Scientist: The target is the bacterial large ribosomal subunit protein uL24: MRLKRGDQVQVLAGEDRGKGPAEILRVLHETGHVIVKGVNMQTKHVRRSQEDPKGGVREQEGKVHASNVLMWSDKLKRGVRLRYEVRDGKKVRVGTCGTVFD

The starting binder is a nanobody: QVKLQQSGGGLVQPGGSLRLSCAASESLSNIQTAGWYRQAPGNQRELVATITFGGYANYADSVKGRFTISRDNAKNTVYLQMNNLEPGDTAVYYCNLHVVSPDAPEEEYWGQGTQVTVSS

Modelled complex:
Amino acid sequence: MRLKRGDQVQVLAGEDRGKGPAEILRVLHETGHVIVKGVNMQTKHVRRSQEDPKGGVREQEGKVHASNVLMWSDKLKRGVRLRYEVRDGKKVRVGTCGTVFD
Amino acid sequence: QVKLQQSGGGLVQPGGSLRLSCAASESLSNIQTAGWYRQAPGNQRELVATITFGGYANYADSVKGRFTISRDNAKNTVYLQMNNLEPGDTAVYYCNLHVVSPDAPEEEYWGQGTQVTVSS
């Protein structure tokens, strides 16, 4: 997957379509999903336990498929698609804007 | 294929205002980001403002507080309200539409350009 934790992205689909920039909190490599801060908010019911004696209702980010986000280009103030280029024997991530994201 | 028709622009004195319009031939619902760029003679084309789907606006530092980008989905039109114009705002202004969906190639469309001249 070309996306990494900490990347800024623009959302392409769903209730948050158009939101950006928004930070990737986690990459779920096995399913091709990401967790994006403030995107796809879901309600989770947490049972009371010794570790969490209050329990209750919590808001947290649900998963978003990686095909539904674009890397944010601060230069263009919008999302761009990424490709790999090989430079000096190393892969780098390059946006369609020409920006290197490393 | 999307066609863009720009209007507005012209000659204005410093401190004046203009409103640029960019009408798209197709529905803006497929557009992820609309924007305005400008190019003065001898310079590279530079970003002025963008507005994403859902109305998230971003601006170049040089125009913050003076320019406002907006969109009207019912009219398939993007606007740039320019206030407190300065001679350094003199340029040809281009609208740009960025079309992206999960199953389609990235596409860009450009308007024909409109001249803005700020001169005493």

Where do they meet, numbering each chain sequentially?

Colleague: At a patch of strands and loops rich in positive charge, including target R17, K19, K77, R78 and R81, alongside Q10, L12, L70 and W72. These structures and binding effects are computed, so they may be mistaken. Each variant is compared with the parent, the best design so far.

Scientist: Take N to S at position 30, Q to F at position 32 and E to D at position 108. In CDR1, N30 grazes target R17, while Q32 rests against target L12 and hydrogen-bonds to its backbone. In CDR3, E108 forms a salt bridge with target R78. Is this likely to strengthen binding?

Colleague: No, it probably weakens it greatly. No reliable bound arrangement emerges, and this variant alone cannot tell us which mutation is responsible.

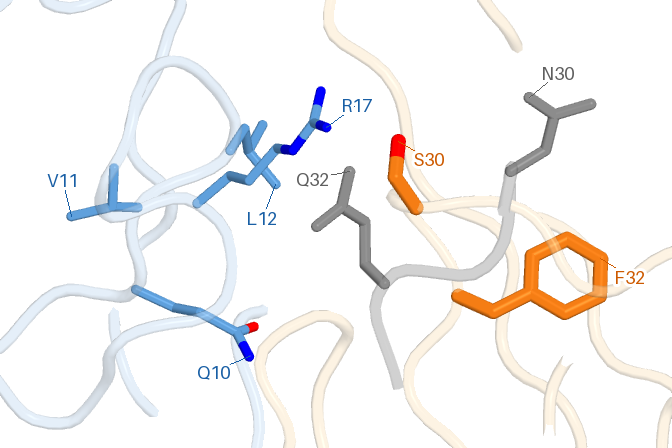
Q to F at position 32 and N to S at position 30 near target L12 and R17, with old side chains gray, new ones orange and target residues blue. Each close-up shows one of several predicted models, with close polar atoms joined by dashes; only those that persist from model to model count as bonds in the text.

Scientist: What does Q to F at position 32 do by itself, replacing that contact with target L12?

Colleague: It is predicted to loosen the interaction severely, again leaving the pose uncertain. This mutation could therefore explain the previous result. The ring cannot make glutamine's hydrogen bond and may be too bulky here.

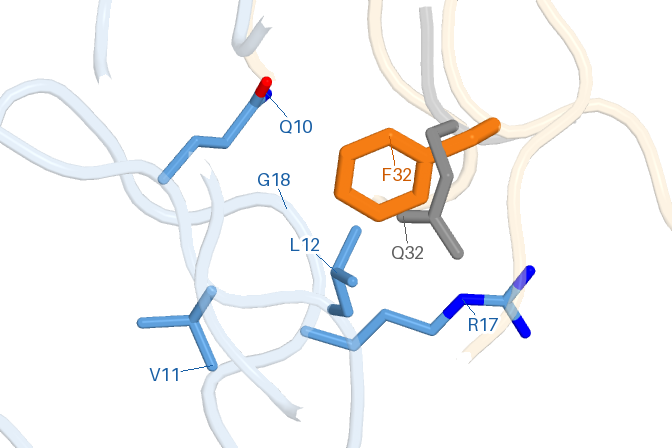
Q to F at position 32, with target V11, L12 and R17.

Scientist: Consider S to K at position 29, T to N at position 52 and P to M at position 102. The S29 backbone hydrogen-bonds to target R17, T52 in CDR2 lies against target G18 and bonds to its backbone, and P102 skims target S67, N68 and R81. Stronger or weaker candidate?

Colleague: Much weaker, it seems, with no dependable pose. Lysine near an arginine could be unfavorable, but the three effects cannot be separated.

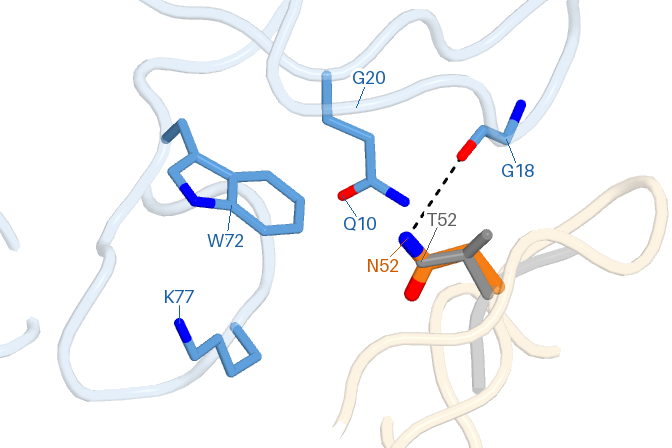
T to N at position 52, with target Q10, G18 and G20.

Scientist: Y59 in CDR2 only brushes target K77. Is Y to F at position 59 likely to help binding?

Colleague: Yes, likely, and this becomes the parent. Without the hydroxyl, F59 still only brushes that lysine, and binder V100 loses its contact with target L12. The contacts don't explain the gain.

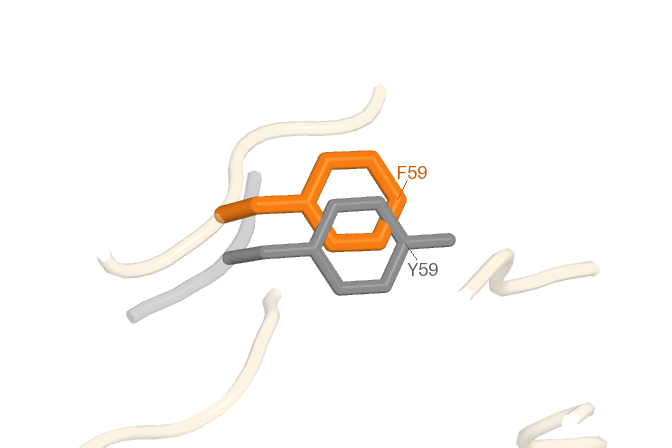
Y to F at position 59, with no target residue close enough to draw.

Scientist: E106 in CDR3 salt-bridges target R78, and touches and hydrogen-bonds to target R81 and T96. Say what E to Y at position 106 does.

Colleague: It loosens the predicted interaction sharply, and no trustworthy pose remains. Swapping a carboxylate between two arginines for a large neutral ring presumably removes an electrostatic anchor.

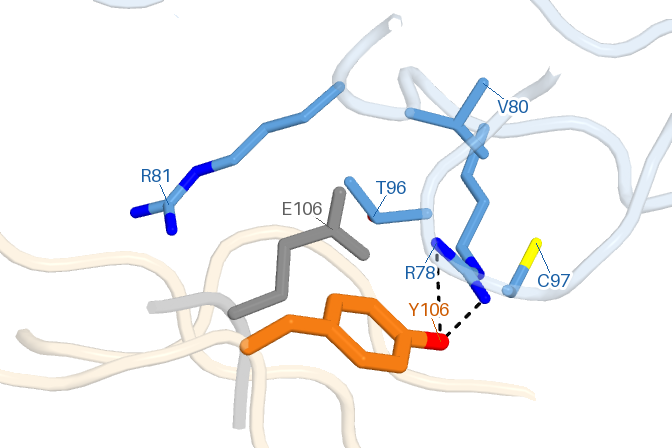
E to Y at position 106, with target R78, R81 and T96.

Scientist: Would T to G at position 52, removing the side chain bonded to target G18, make a stronger or a weaker candidate?

Colleague: Stronger, it seems, so it is carried forward. G52 has little contact with target Q10 and G18, but new hydrogen bonds join the binder's G54 backbone, N58 and Q32 to the target backbone at R17, G20 and V11, respectively. The Q32 backbone loses a bond to target Q10. Removing the branched side chain may let the loop settle more closely.

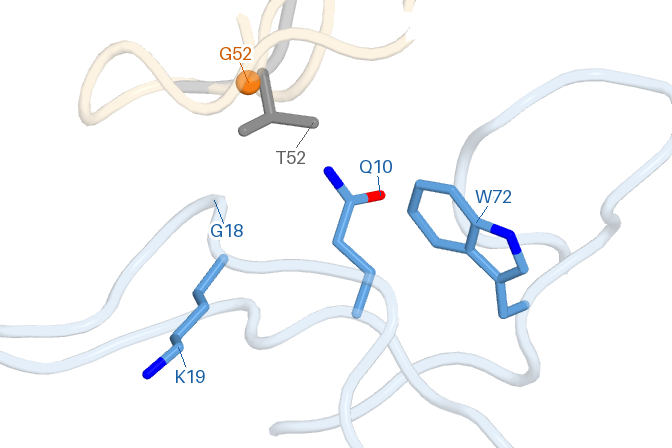
T to G at position 52, with target Q10, G18 and K19.

Scientist: Q32 now touches target L12 and hydrogen-bonds to target R17 and the V11 backbone. Is Q to D at position 32 likely to strengthen binding?

Colleague: No, probably neutral, so the parent stays. D32 trades those contacts for a salt bridge with target R17, apparently an even exchange.

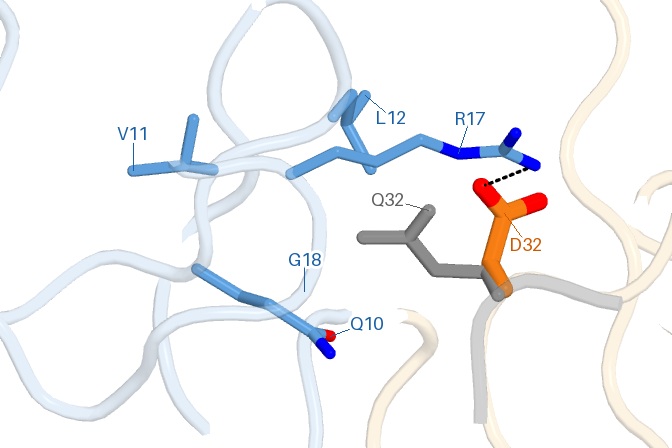
Q to D at position 32, with target V11, L12 and R17.

Scientist: Combine Q to D at position 32 with G to S at position 52 and E to D at position 106. Q32 has those same contacts, G52 skims target Q10 and G18, and E106 engages target R78, R81 and T96. What happens to the interaction?

Colleague: It is predicted to tighten, and all three mutations enter the parent. D32 pairs with target R17, S52 restores the contact and hydrogen bond with target G18, and the shorter D106 salt-bridges target R81 instead of R78. Serine may supply threonine's hydroxyl without its bulk. Since D32 alone seems neutral, the gain probably involves the other mutations, but neither is isolated.

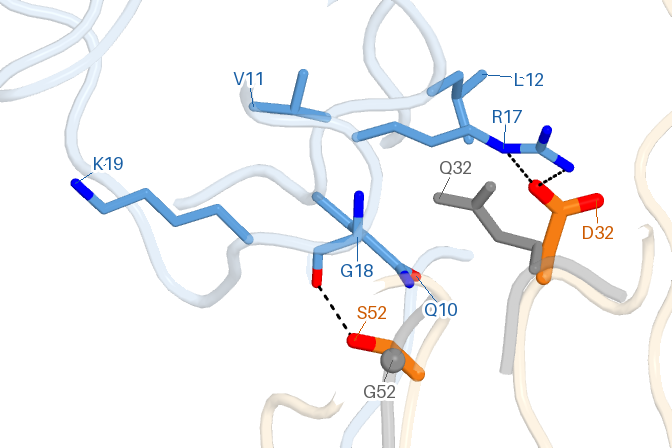
Q to D at position 32 and G to S at position 52, with target L12, R17 and G18.

Scientist: With D106 paired to target R81, would D to L at position 106 be stronger or weaker?

Colleague: Far weaker, it seems. Leucine hardly reaches that arginine and cannot form a salt bridge. As with tyrosine, losing the negative charge is the likely cost.

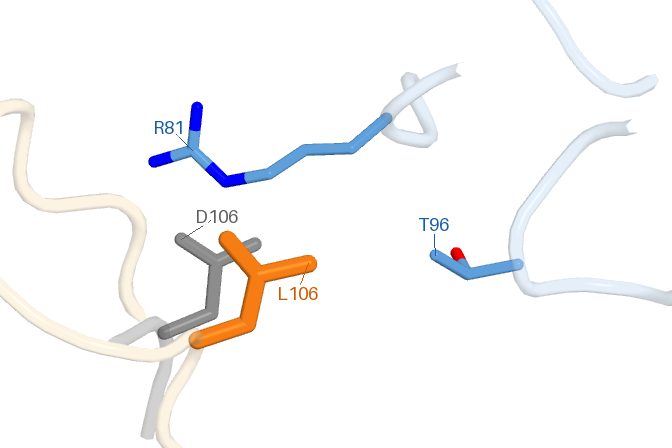
D to L at position 106, with target R81 and T96.

Scientist: H98 in CDR3 lies against target R78 and hydrogen-bonds to it. Is H to D at position 98 likely to improve binding?

Colleague: No, it probably weakens it greatly. Yet D98 keeps the contact and forms a salt bridge with that arginine. The binder's S29 backbone gains a bond to target R17, while binder V100 loses contact with target L12. Perhaps the ring provides a fit that a small acid cannot, especially with binder E108 already pairing with the same arginine.

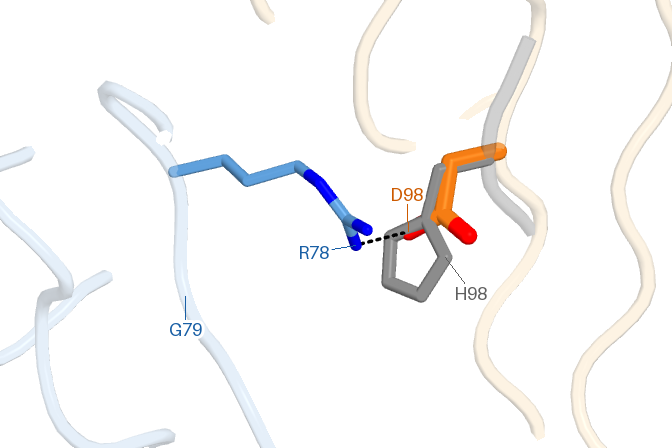
H to D at position 98, with target R78 and G79.

Scientist: Take N to Y at position 58, D to N at position 106 and E to S at position 108. N58 touches target W72 and K77 and bonds to the target's G20 backbone, while D106 and E108 pair with target R81 and R78. What does this do?

Colleague: The modelled interaction loosens a great deal. Y58 keeps those contacts and adds target P21, but N106 meets target R81 with a neutral hydrogen bond, and S108 has no stable partner. The binder's S101 backbone loses its bond to target R81, while its S29 backbone gains one to target R17. Losing two salt bridges is a plausible cause, though no single mutation can be blamed.

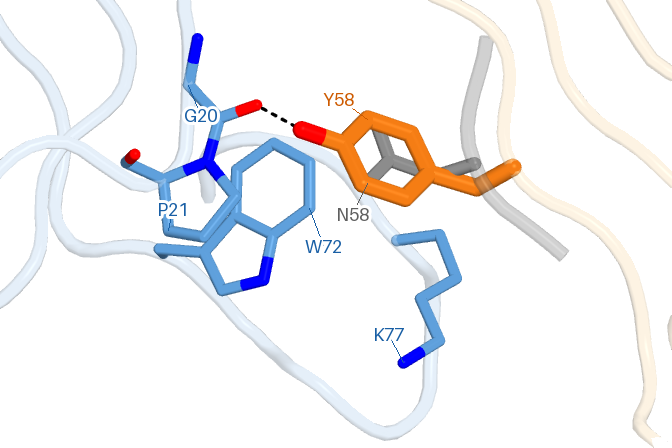
N to Y at position 58, with target G20, P21, W72 and K77.

Scientist: How would N to H at position 58 compare, replacing the residue against target G20, W72 and K77?

Colleague: It seems equivalent, and the parent keeps N58. Histidine preserves the hydrogen bond and both side-chain contacts, so it can apparently do the same job.

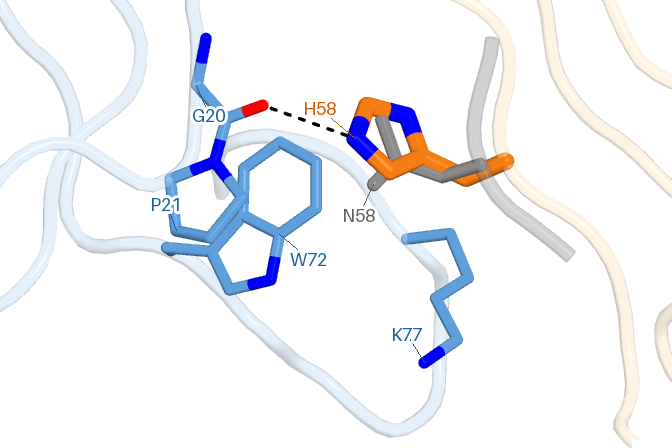
N to H at position 58, with target G20, W72 and K77.

Scientist: D32 salt-bridges target R17. Is D to E at position 32 likely to strengthen binding?

Colleague: No, probably neutral, so D32 stays. The longer acid keeps the bridge and reaches target L12, while binder V100 loses contact with target L70. Either acid appears to fit.

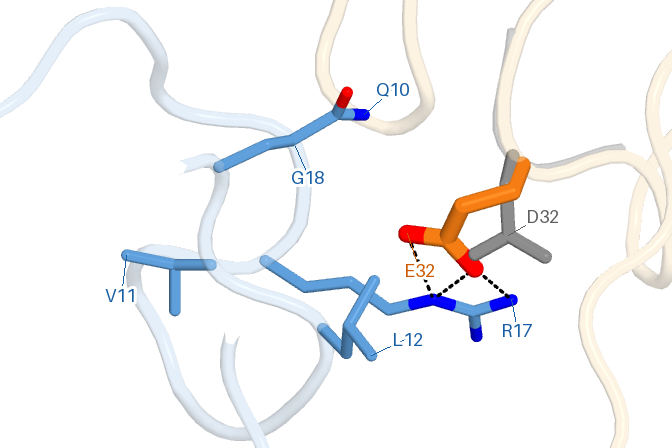
D to E at position 32, with target L12 and R17.

Scientist: F53 in CDR2 rests against target R17. Say what F to E at position 53 does.

Colleague: It is expected to loosen the interaction markedly. E53 touches the arginine without forming a salt bridge, and binder T33 loses its hydrogen bond to target Q10. An aromatic face probably suits arginine's flat, charged end better here, with binder D32 already supplying an acid.

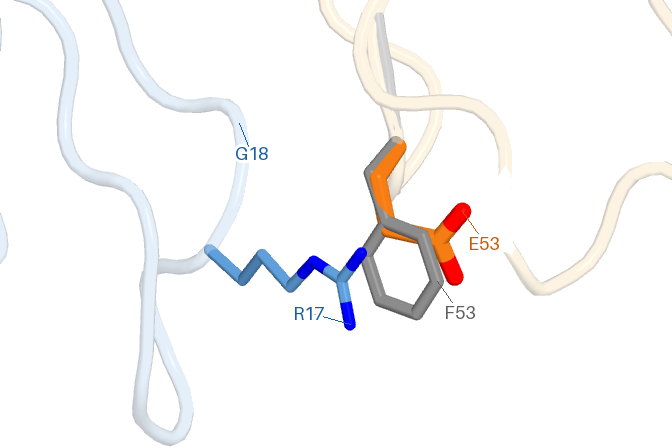
F to E at position 53, with target R17 and G18.

Scientist: Would H to Y at position 98, where histidine touches and bonds to target R78, be stronger or weaker?

Colleague: Neither; it seems equivalent, and H98 stays. Tyrosine lies against the arginine without the hydrogen bond. Together with the aspartate result, that suggests the ring matters more than the bond.

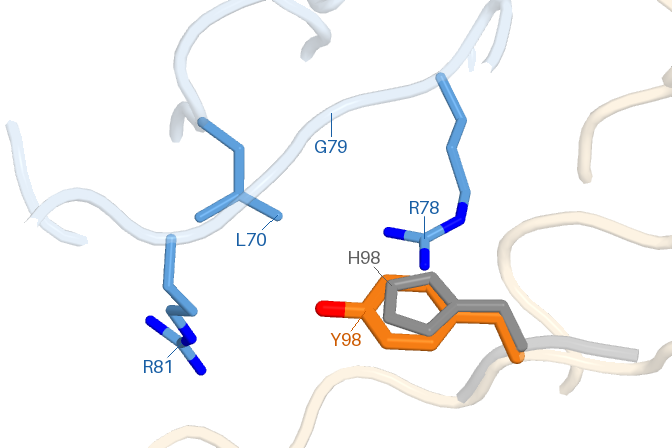
H to Y at position 98, with target L70, R78 and R81.

Scientist: Is F to Y at position 53, the ring against target R17, likely to strengthen binding?

Colleague: No, probably neutral, so F53 stays. Tyrosine keeps the contact and its hydroxyl finds no target partner, consistent with the ring doing the work.

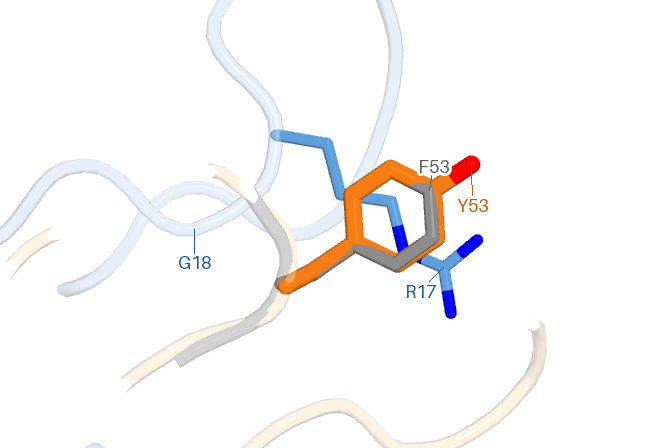
F to Y at position 53, with target R17 and G18.

Scientist: What does D to K at position 106 do, replacing the acid paired with target R81?

Colleague: It loosens the predicted interaction greatly. K106 makes no lasting target contact, probably because like charges repel. Binder E107 and the V100 backbone now engage target R81, the binder's S101 backbone lets go of it, and its S29 backbone bonds to target R17. That rearrangement apparently cannot compensate.

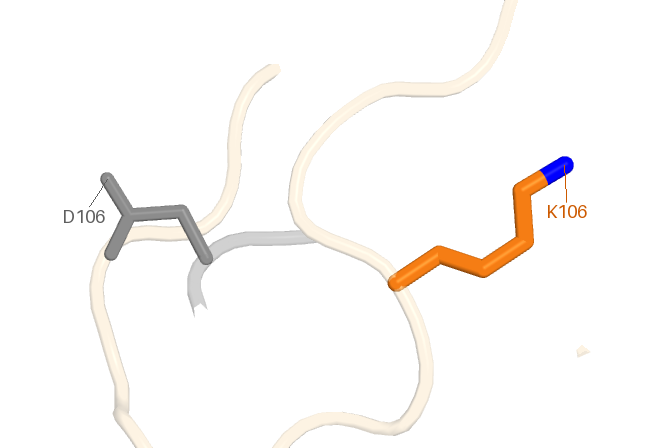
D to K at position 106, with the old binder laid onto the new pose and no target residue close enough to draw.

Scientist: Which design comes out best overall?

Colleague: The one with Q to D at position 32, T to S at position 52, Y to F at position 59 and E to D at position 106. It has a confidently modelled interface and is predicted to bind far better than the start: QVKLQQSGGGLVQPGGSLRLSCAASESLSNIDTAGWYRQAPGNQRELVATISFGGYANFADSVKGRFTISRDNAKNTVYLQMNNLEPGDTAVYYCNLHVVSPDAPDEEYWGQGTQVTVSS

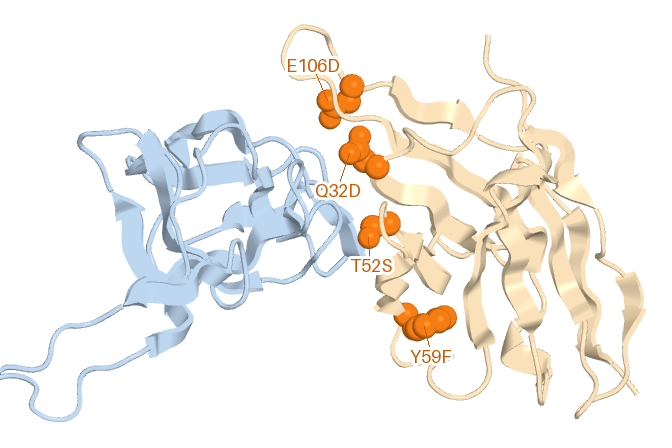
The whole final complex, with the target pale blue, the binder pale orange and side chains that differ from the start as orange spheres.

Scientist: So what does this target want from a binder?

Colleague: The predictions favor acids and rings placed around its arginines. Binder position 106 wants an acid for target R81, while E108 pairs with target R78, although its contribution is never isolated. Rings suit binder positions 53 (F or Y) and 98 (H or Y), against target R17 and R78. Position 32 accepts Q, D or E, position 52 favors small G or S beside target G18, and position 58 takes N or H to bond to the target's G20 backbone. F is favored at 59 for unclear reasons. Binder T33, L47, T50, Y56, V100 and S101 complete the interface, with no substitutions tested.

The predictions argue against phenylalanine at binder position 32, hydrophobic or positive side chains at 106, and acids in place of the rings at 53 and 98. Even on this positive surface, an added negative charge can cost more than it brings.